# Fitting a nanobody to the helices and strand of DivIVA

How does a binder cover a surface where oily side chains lie among charged ones? Burying hydrocarbon is usually favorable, but a charge taken out of water needs a new partner. This site on the cell division protein DivIVA from Aneurinibacillus poses that problem across its helices and a short strand. Every structure and outcome here is computed, and none is confirmed by experiment.

Target sequence: MSKKYFTVAEANQLLPMIREEIAALQQIRNEFRQKYLELTTYKKRHVQQAALDTQEEYIFKLESSMEFLEIQAKMHVNNIRNQGAQLKEIEPGLVDFPTIINGEEALLCWREGEEKITHYHGLYDGFAGRKKLE

Starting nanobody: EVQLVESGGGVVQPGGSLRLSCAASGFTFSSYSFSWVRQAPGKGPEWVSWIGIISRLTFYADSVKGRFTISRDNSKNTLYLQMNSLRPEDTALYYCARDFNLLSPDSDDYSSQGTLVTVSS

Numbering runs sequentially along each chain and follows no antibody scheme. Each design is made from, and compared with, the best so far, called the template.

## The binding loops

At the start, the binder loop carrying Ile53, Ile54 and Arg56 faces the target's Glu63, Glu67 and Glu70. A longer loop sets Leu102 and Leu103 against target Phe32, then runs alongside target Lys88 and Ile90.

Q: What happens on changing glycine 52 to asparagine and aspartate 99 to tryptophan?

A: The design comes out far behind in the prediction. In the template, Gly52 grazes target Glu70, and Asp99 forms salt bridges with target Lys74 and Arg81. The variant cannot be placed reliably, so there are no new contacts to read. Both replacements add bulk, but neither can be blamed alone.

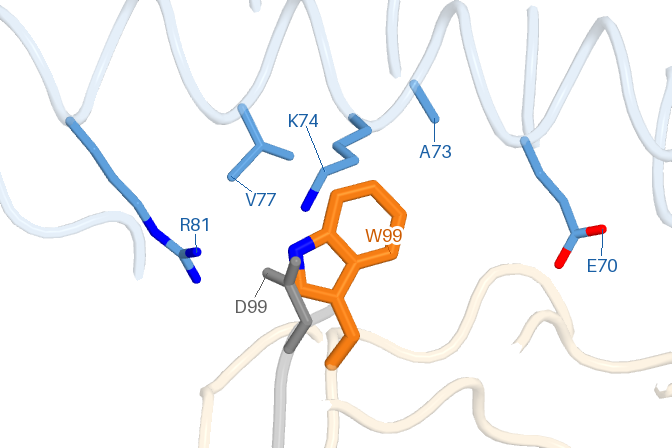
Aspartate 99 to tryptophan, with the old side chain gray, the new one orange and target residues, including Lys74 and Arg81, blue. Here and below, any dashes link polar atoms that lie close in one sampled model; the text follows the consensus of the predictions, so the two can differ.

Q: What about isoleucine 53 to valine with serine 104 to arginine?

A: This pair also falls far behind. Ile53 lies against target Phe32 and Glu70, with a backbone hydrogen bond to the latter, while Ser104 only brushes target Arg29 and Arg33. No dependable arrangement emerges for the variant, leaving the cause open.

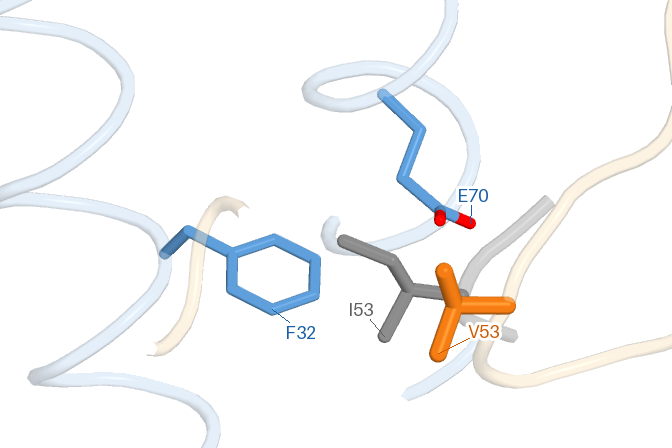
Isoleucine 53 to valine, beside target Phe32 and Glu70.

Q: How does aspartate 109 to histidine fare?

A: It comes out ahead in the prediction. The aspartate hardly reaches target Arg81, whereas the histidine rests against it. A ring in contact with arginine may be worth more than an opposite charge held too far away. His109 joins the template.

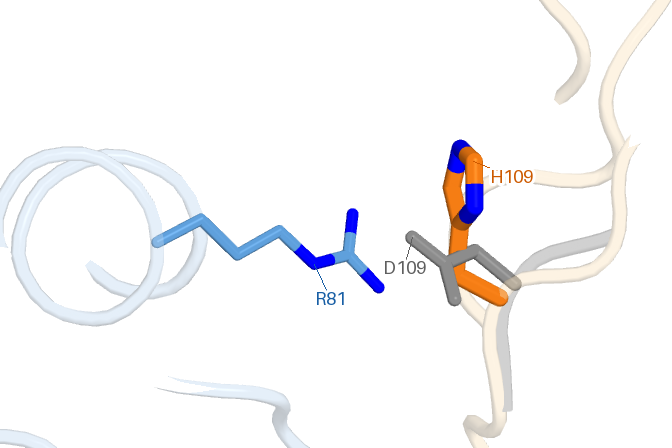
Aspartate 109 to histidine, beside target Arg81.

## The acidic helix face

Q: What does isoleucine 54 to phenylalanine do?

A: The design moves ahead and becomes the template. Ile54 touches target Phe32, Met66 and Glu67. The phenylalanine leaves Phe32 but adds Leu39 and Glu63, and its backbone hydrogen bond shifts from Glu70 to Glu67. The larger ring plausibly covers the nonpolar patch at Leu39 and Met66 better.

Other binder residues adjust. Ser33 and Ser55 gain hydrogen bonds to target Glu70 and Glu67 respectively, while Arg56 loses its hydrogen bond to target Ser64 and its salt bridge with Glu67.

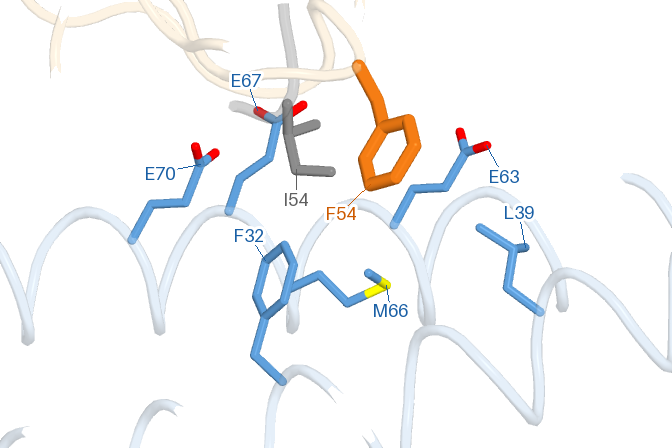
Isoleucine 54 to phenylalanine, among target Phe32, Leu39, Met66 and Glu67.

Q: And phenylalanine 54 to histidine?

A: The prediction puts it far behind. Histidine keeps the backbone bond to target Glu67 and still touches Glu63, but no longer nestles against Leu39, Met66 or Glu67. This suggests that a smaller, more polar ring cannot supply the hydrophobic surface that suits this spot.

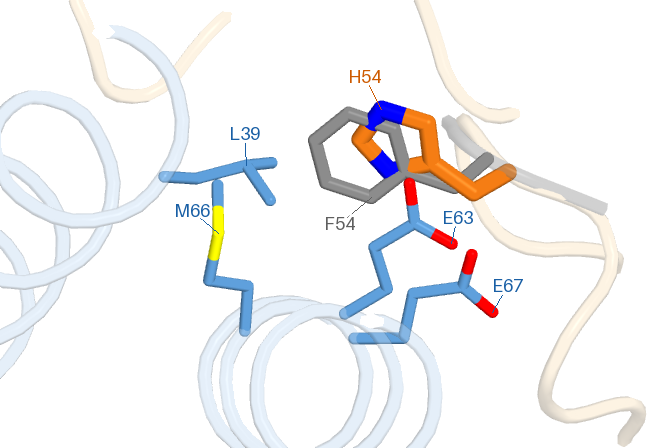
Phenylalanine 54 to histidine, with target Leu39, Glu63, Met66 and Glu67.

Q: What does glycine 52 to asparagine do on its own?

A: It comes out behind. Glycine scarcely meets target Glu67 and Glu70, and asparagine hydrogen bonds to both. However, binder Ser33 loses its bond to Glu70, and Phe54 and Ser55 lose their backbone bonds to Glu67. The new side chain seems to make its own bonds at the expense of a better network.

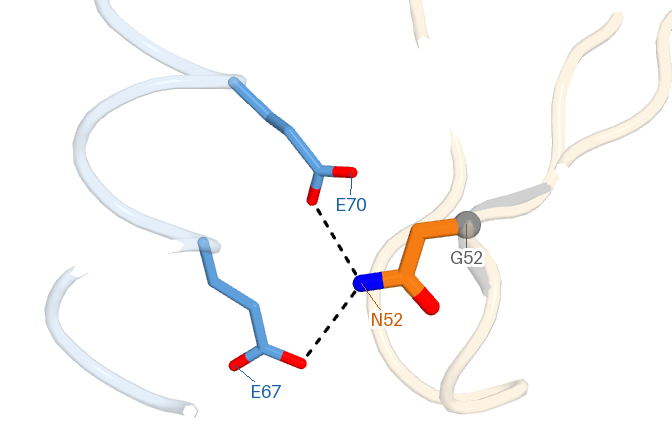
Glycine 52 to asparagine near target Glu67 and Glu70, with the old binder overlaid on the new pose.

## The strand edge and the center of the site

Q: What follows from aspartate 106 to lysine together with serine 107 to isoleucine?

A: This design comes out ahead in the prediction, and both replacements enter the template. Asp106 sits near the like charge of target Glu89, while lysine only skims Lys88 and Glu89. Ser107 hydrogen bonds with target Arg81, Leu87 and Lys88. Isoleucine has a backbone bond to Lys88 and lies across Leu87, Lys88 and Ile90. Binder Leu103 and Pro105 also gain contact with target Arg29. Relief of repulsion and better packing along the strand could each contribute, but their effects are not separated.

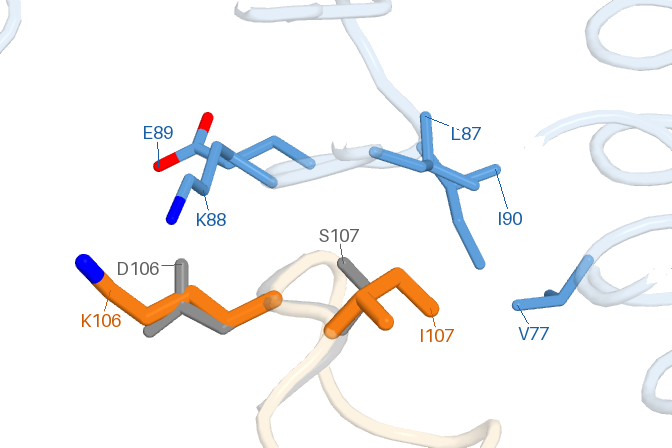
Serine 107 to isoleucine and aspartate 106 to lysine, along target Leu87, Lys88, Glu89 and Ile90.

Q: Where does serine 33 to tyrosine land?

A: It lands behind the template. Serine's hydrogen bond to target Glu70 gives way to simple contact. Binder Trp50 also stops leaning on target Glu67 and Glu70, and Asp99 on target Lys74. The large ring probably disturbs its neighbors while depriving the glutamate of a partner.

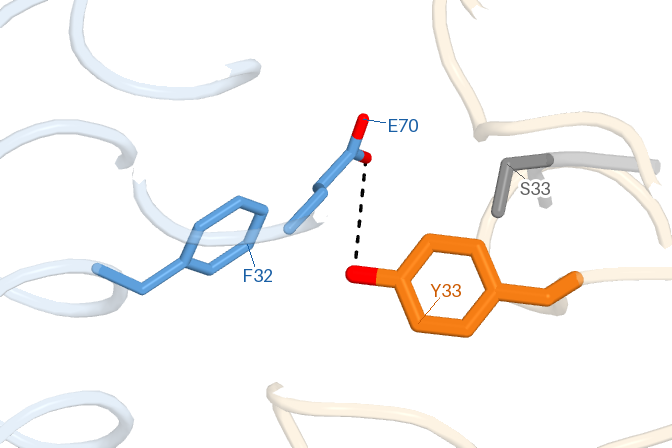
Serine 33 to tyrosine, near target Phe32 and Glu70.

## Around target Arg29, Glu70 and Lys74

Q: What is the effect of serine 104 to arginine alone?

A: The prediction is about level. Either residue makes a backbone hydrogen bond to target Arg29, so the side chain appears to add little. Arginine is tolerated in this template, although that does not settle its role in the earlier pair. Ser104 stays.

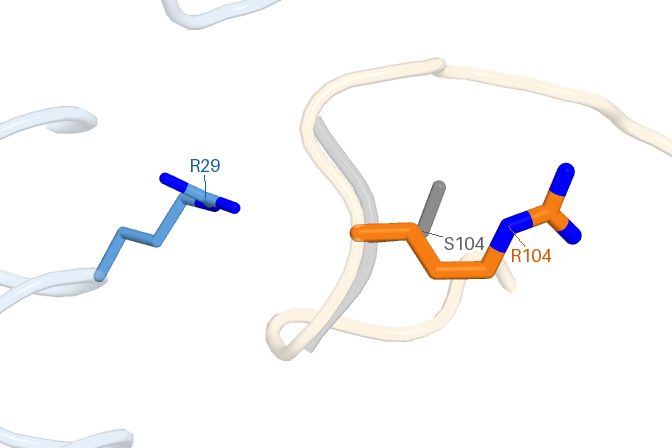
Serine 104 to arginine, beside target Arg29.

Q: How about aspartate 99 to leucine?

A: The two come out roughly even, and Asp99 is kept. Aspartate lies against target Lys74 and forms a salt bridge with it, whereas leucine makes only glancing contact. The bridge may earn little more than it costs to strip water from both charges.

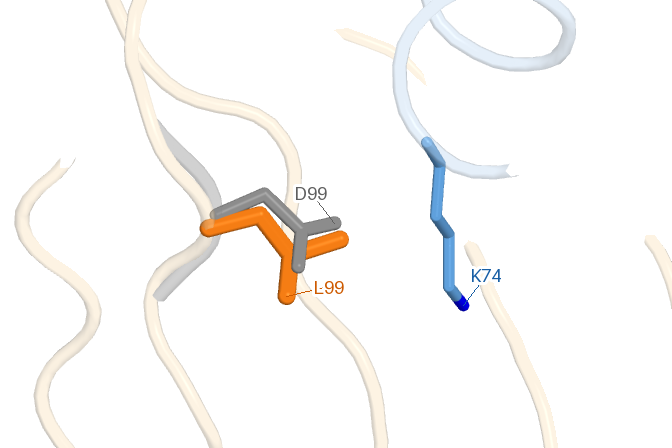
Aspartate 99 to leucine, beside target Lys74.

Q: What comes of isoleucine 53 to serine?

A: It roughly ties with the template, which stands. Serine gives up packing against target Glu70 but keeps the backbone bond, adding a side-chain bond to Glu70 and a backbone bond to Glu67. Meanwhile, binder Ser33 loses its bond to Glu70, and Phe59 leaves target Ile71. Gains and losses seem to cancel.

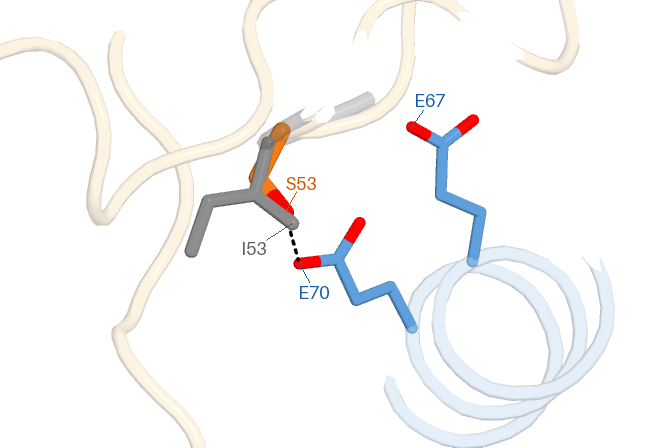
Isoleucine 53 to serine, with target Glu67 and Glu70.

Q: How does leucine 103 to proline compare?

A: It comes out behind in the prediction. Leucine spans target Phe32, Arg33 and Tyr36. Proline preserves the backbone bond to Arg29 but reaches only Phe32 of that group, and binder Leu102 stops resting on Arg29. The compact ring is probably too short to cover this stretch of helix.

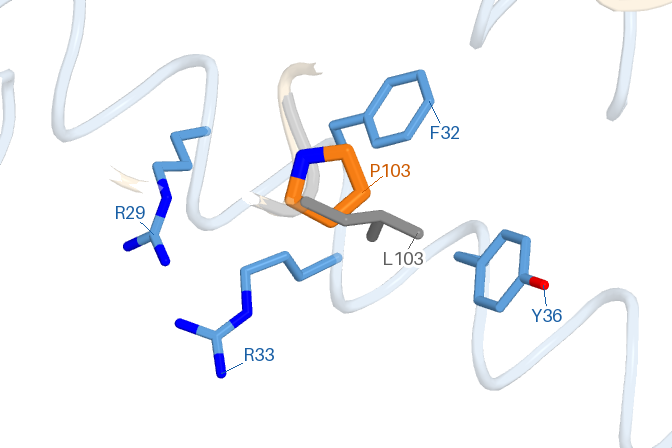
Leucine 103 to proline, with target Arg29, Phe32, Arg33 and Tyr36.

Q: And next door, serine 104 to proline?

A: This design drops far behind. Serine bonds to target Arg29 through its backbone, and the proline variant has no trustworthy placement. Since arginine is tolerated here, the likely problem is that proline restricts backbone rotation and removes the amide hydrogen.

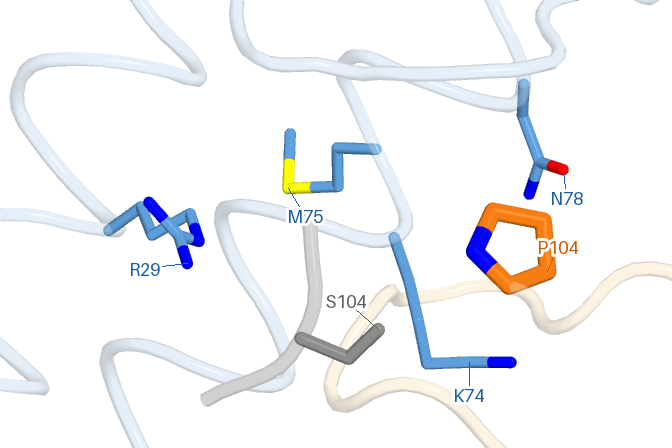
Serine 104 to proline, overlaid on the earlier design's pose, with target Arg29, Lys74, Met75 and Asn78.

Q: What happens with proline 105 to glycine?

A: The prediction hardly moves, and Pro105 remains. Glycine loses proline's contact with target Arg29 but retains the backbone-to-backbone hydrogen bond with Ile90. That bond, which needs no side chain, may be this position's main contribution.

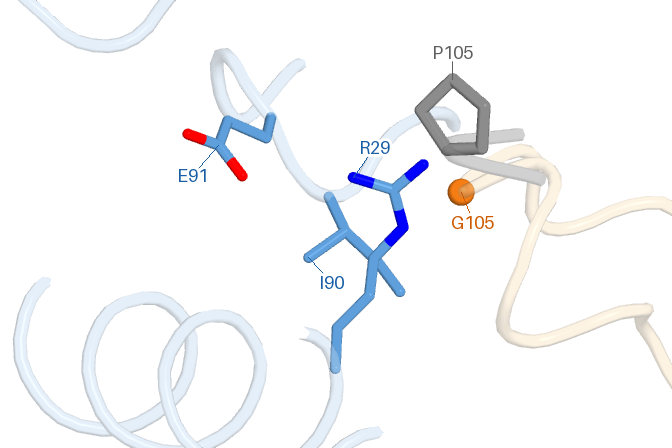
Proline 105 to glycine, near target Arg29, Ile90 and Glu91.

## Between the helices and along the flanks

Q: What does leucine 102 to glutamate do?

A: It comes out far behind in the prediction. Leucine fits among target Arg29, Phe32, Glu70 and Ala73, with a backbone bond to Arg29. Glutamate touches only Phe32 and Glu70, bringing its negative charge close to the latter. Binder Ser33 loses its bond to Glu70, and Trp50 loses contact with target Glu67 and Ile71. Repulsion between the acids is a likely cause.

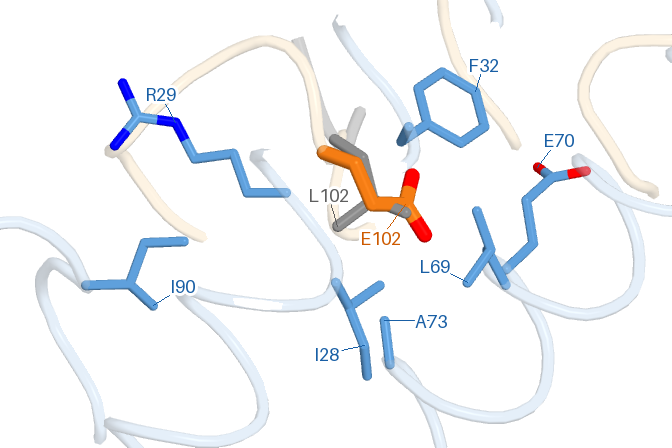
Leucine 102 to glutamate, among target Arg29, Phe32, Glu70 and Ala73.

Q: How does isoleucine 53 to tyrosine fare?

A: The design falls behind. Both residues lie against target Glu70 and bond to it through the backbone, so the contacts do not explain the difference.

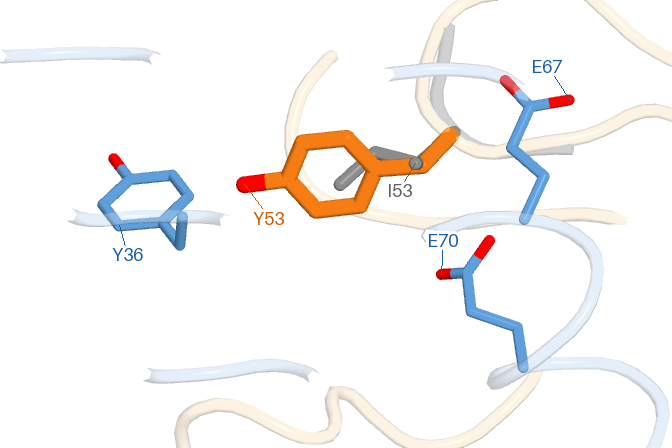
Isoleucine 53 to tyrosine, near target Tyr36, Glu67 and Glu70.

Q: What about leucine 102 to histidine?

A: It comes out about level, so Leu102 stays. Like glutamate, histidine keeps target Phe32 and Glu70 while losing Arg29 and Ala73. Binder Phe100 also slips off target Lys74. Because similar losses at position 102 cost little here, charge becomes the more persuasive explanation for the glutamate result.

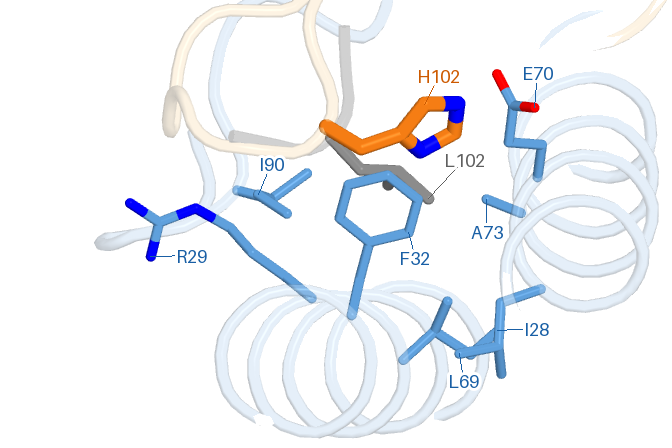
Leucine 102 to histidine, among target Arg29, Phe32, Glu70 and Ala73.

Q: What results from leucine 57 to tyrosine with isoleucine 107 to valine?

A: The pair is neither clearly ahead nor behind, and the template is unchanged. Tyrosine trades contact with target Phe68 for Ser64 while keeping its hold on Glu67, which binder Trp50 no longer touches. Valine preserves isoleucine's contacts and adds target Glu89. Both replacements may be neutral, or their effects may offset.

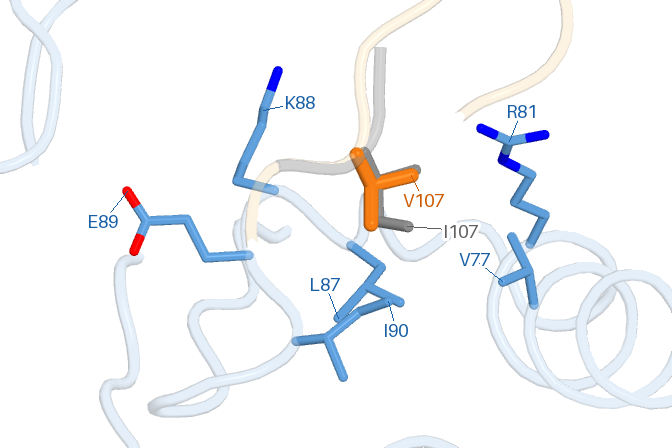
Isoleucine 107 to valine, along target Leu87, Lys88, Glu89 and Ile90.

## The whole interface

The best design combines isoleucine 54 to phenylalanine, aspartate 106 to lysine, serine 107 to isoleucine and aspartate 109 to histidine. It comes out far ahead of the start in the prediction, with a confidently modelled interface.

Its sequence: EVQLVESGGGVVQPGGSLRLSCAASGFTFSSYSFSWVRQAPGKGPEWVSWIGIFSRLTFYADSVKGRFTISRDNSKNTLYLQMNSLRPEDTALYYCARDFNLLSPKIDHYSSQGTLVTVSS

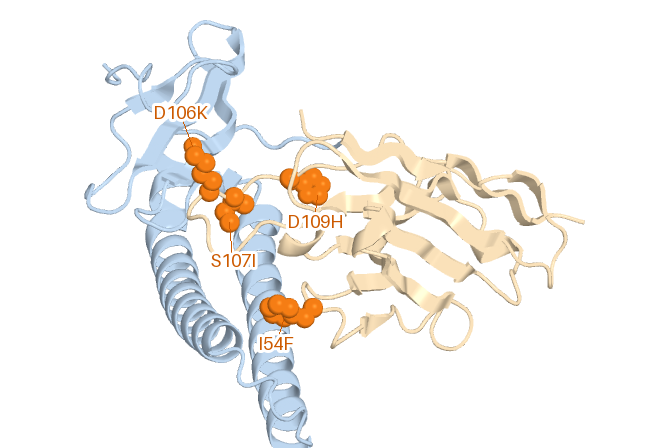
The final complex, with the target pale blue, the binder pale orange and side chains that differ from the start as orange spheres.

On the helices, the predictions favor hydrophobic side chains with enough reach: phenylalanine at binder position 54 against target Leu39 and Met66, and leucine at 103 across target Phe32, Arg33 and Tyr36. Position 102 accepts leucine or histidine. Binder Trp50 and Phe100 add further packing, though neither is varied.

Around target Glu67 and Glu70, the predictions favor small residues, Ser33 and Gly52, along with hydrogen bonds from the binder's backbone. Along the strand they favor backbone pairing, with Lys106 and a branched hydrophobic residue at 107 taken together, and His109 near target Arg81. The salt bridge from binder Asp99 and the ring of Pro105 each appear dispensable.

The replacements to avoid, as modelled, are above all a negative charge at 102, proline at 104 and a small polar ring at 54. Tyrosine at 33 or 53, asparagine at 52 and proline at 103 are also disfavored.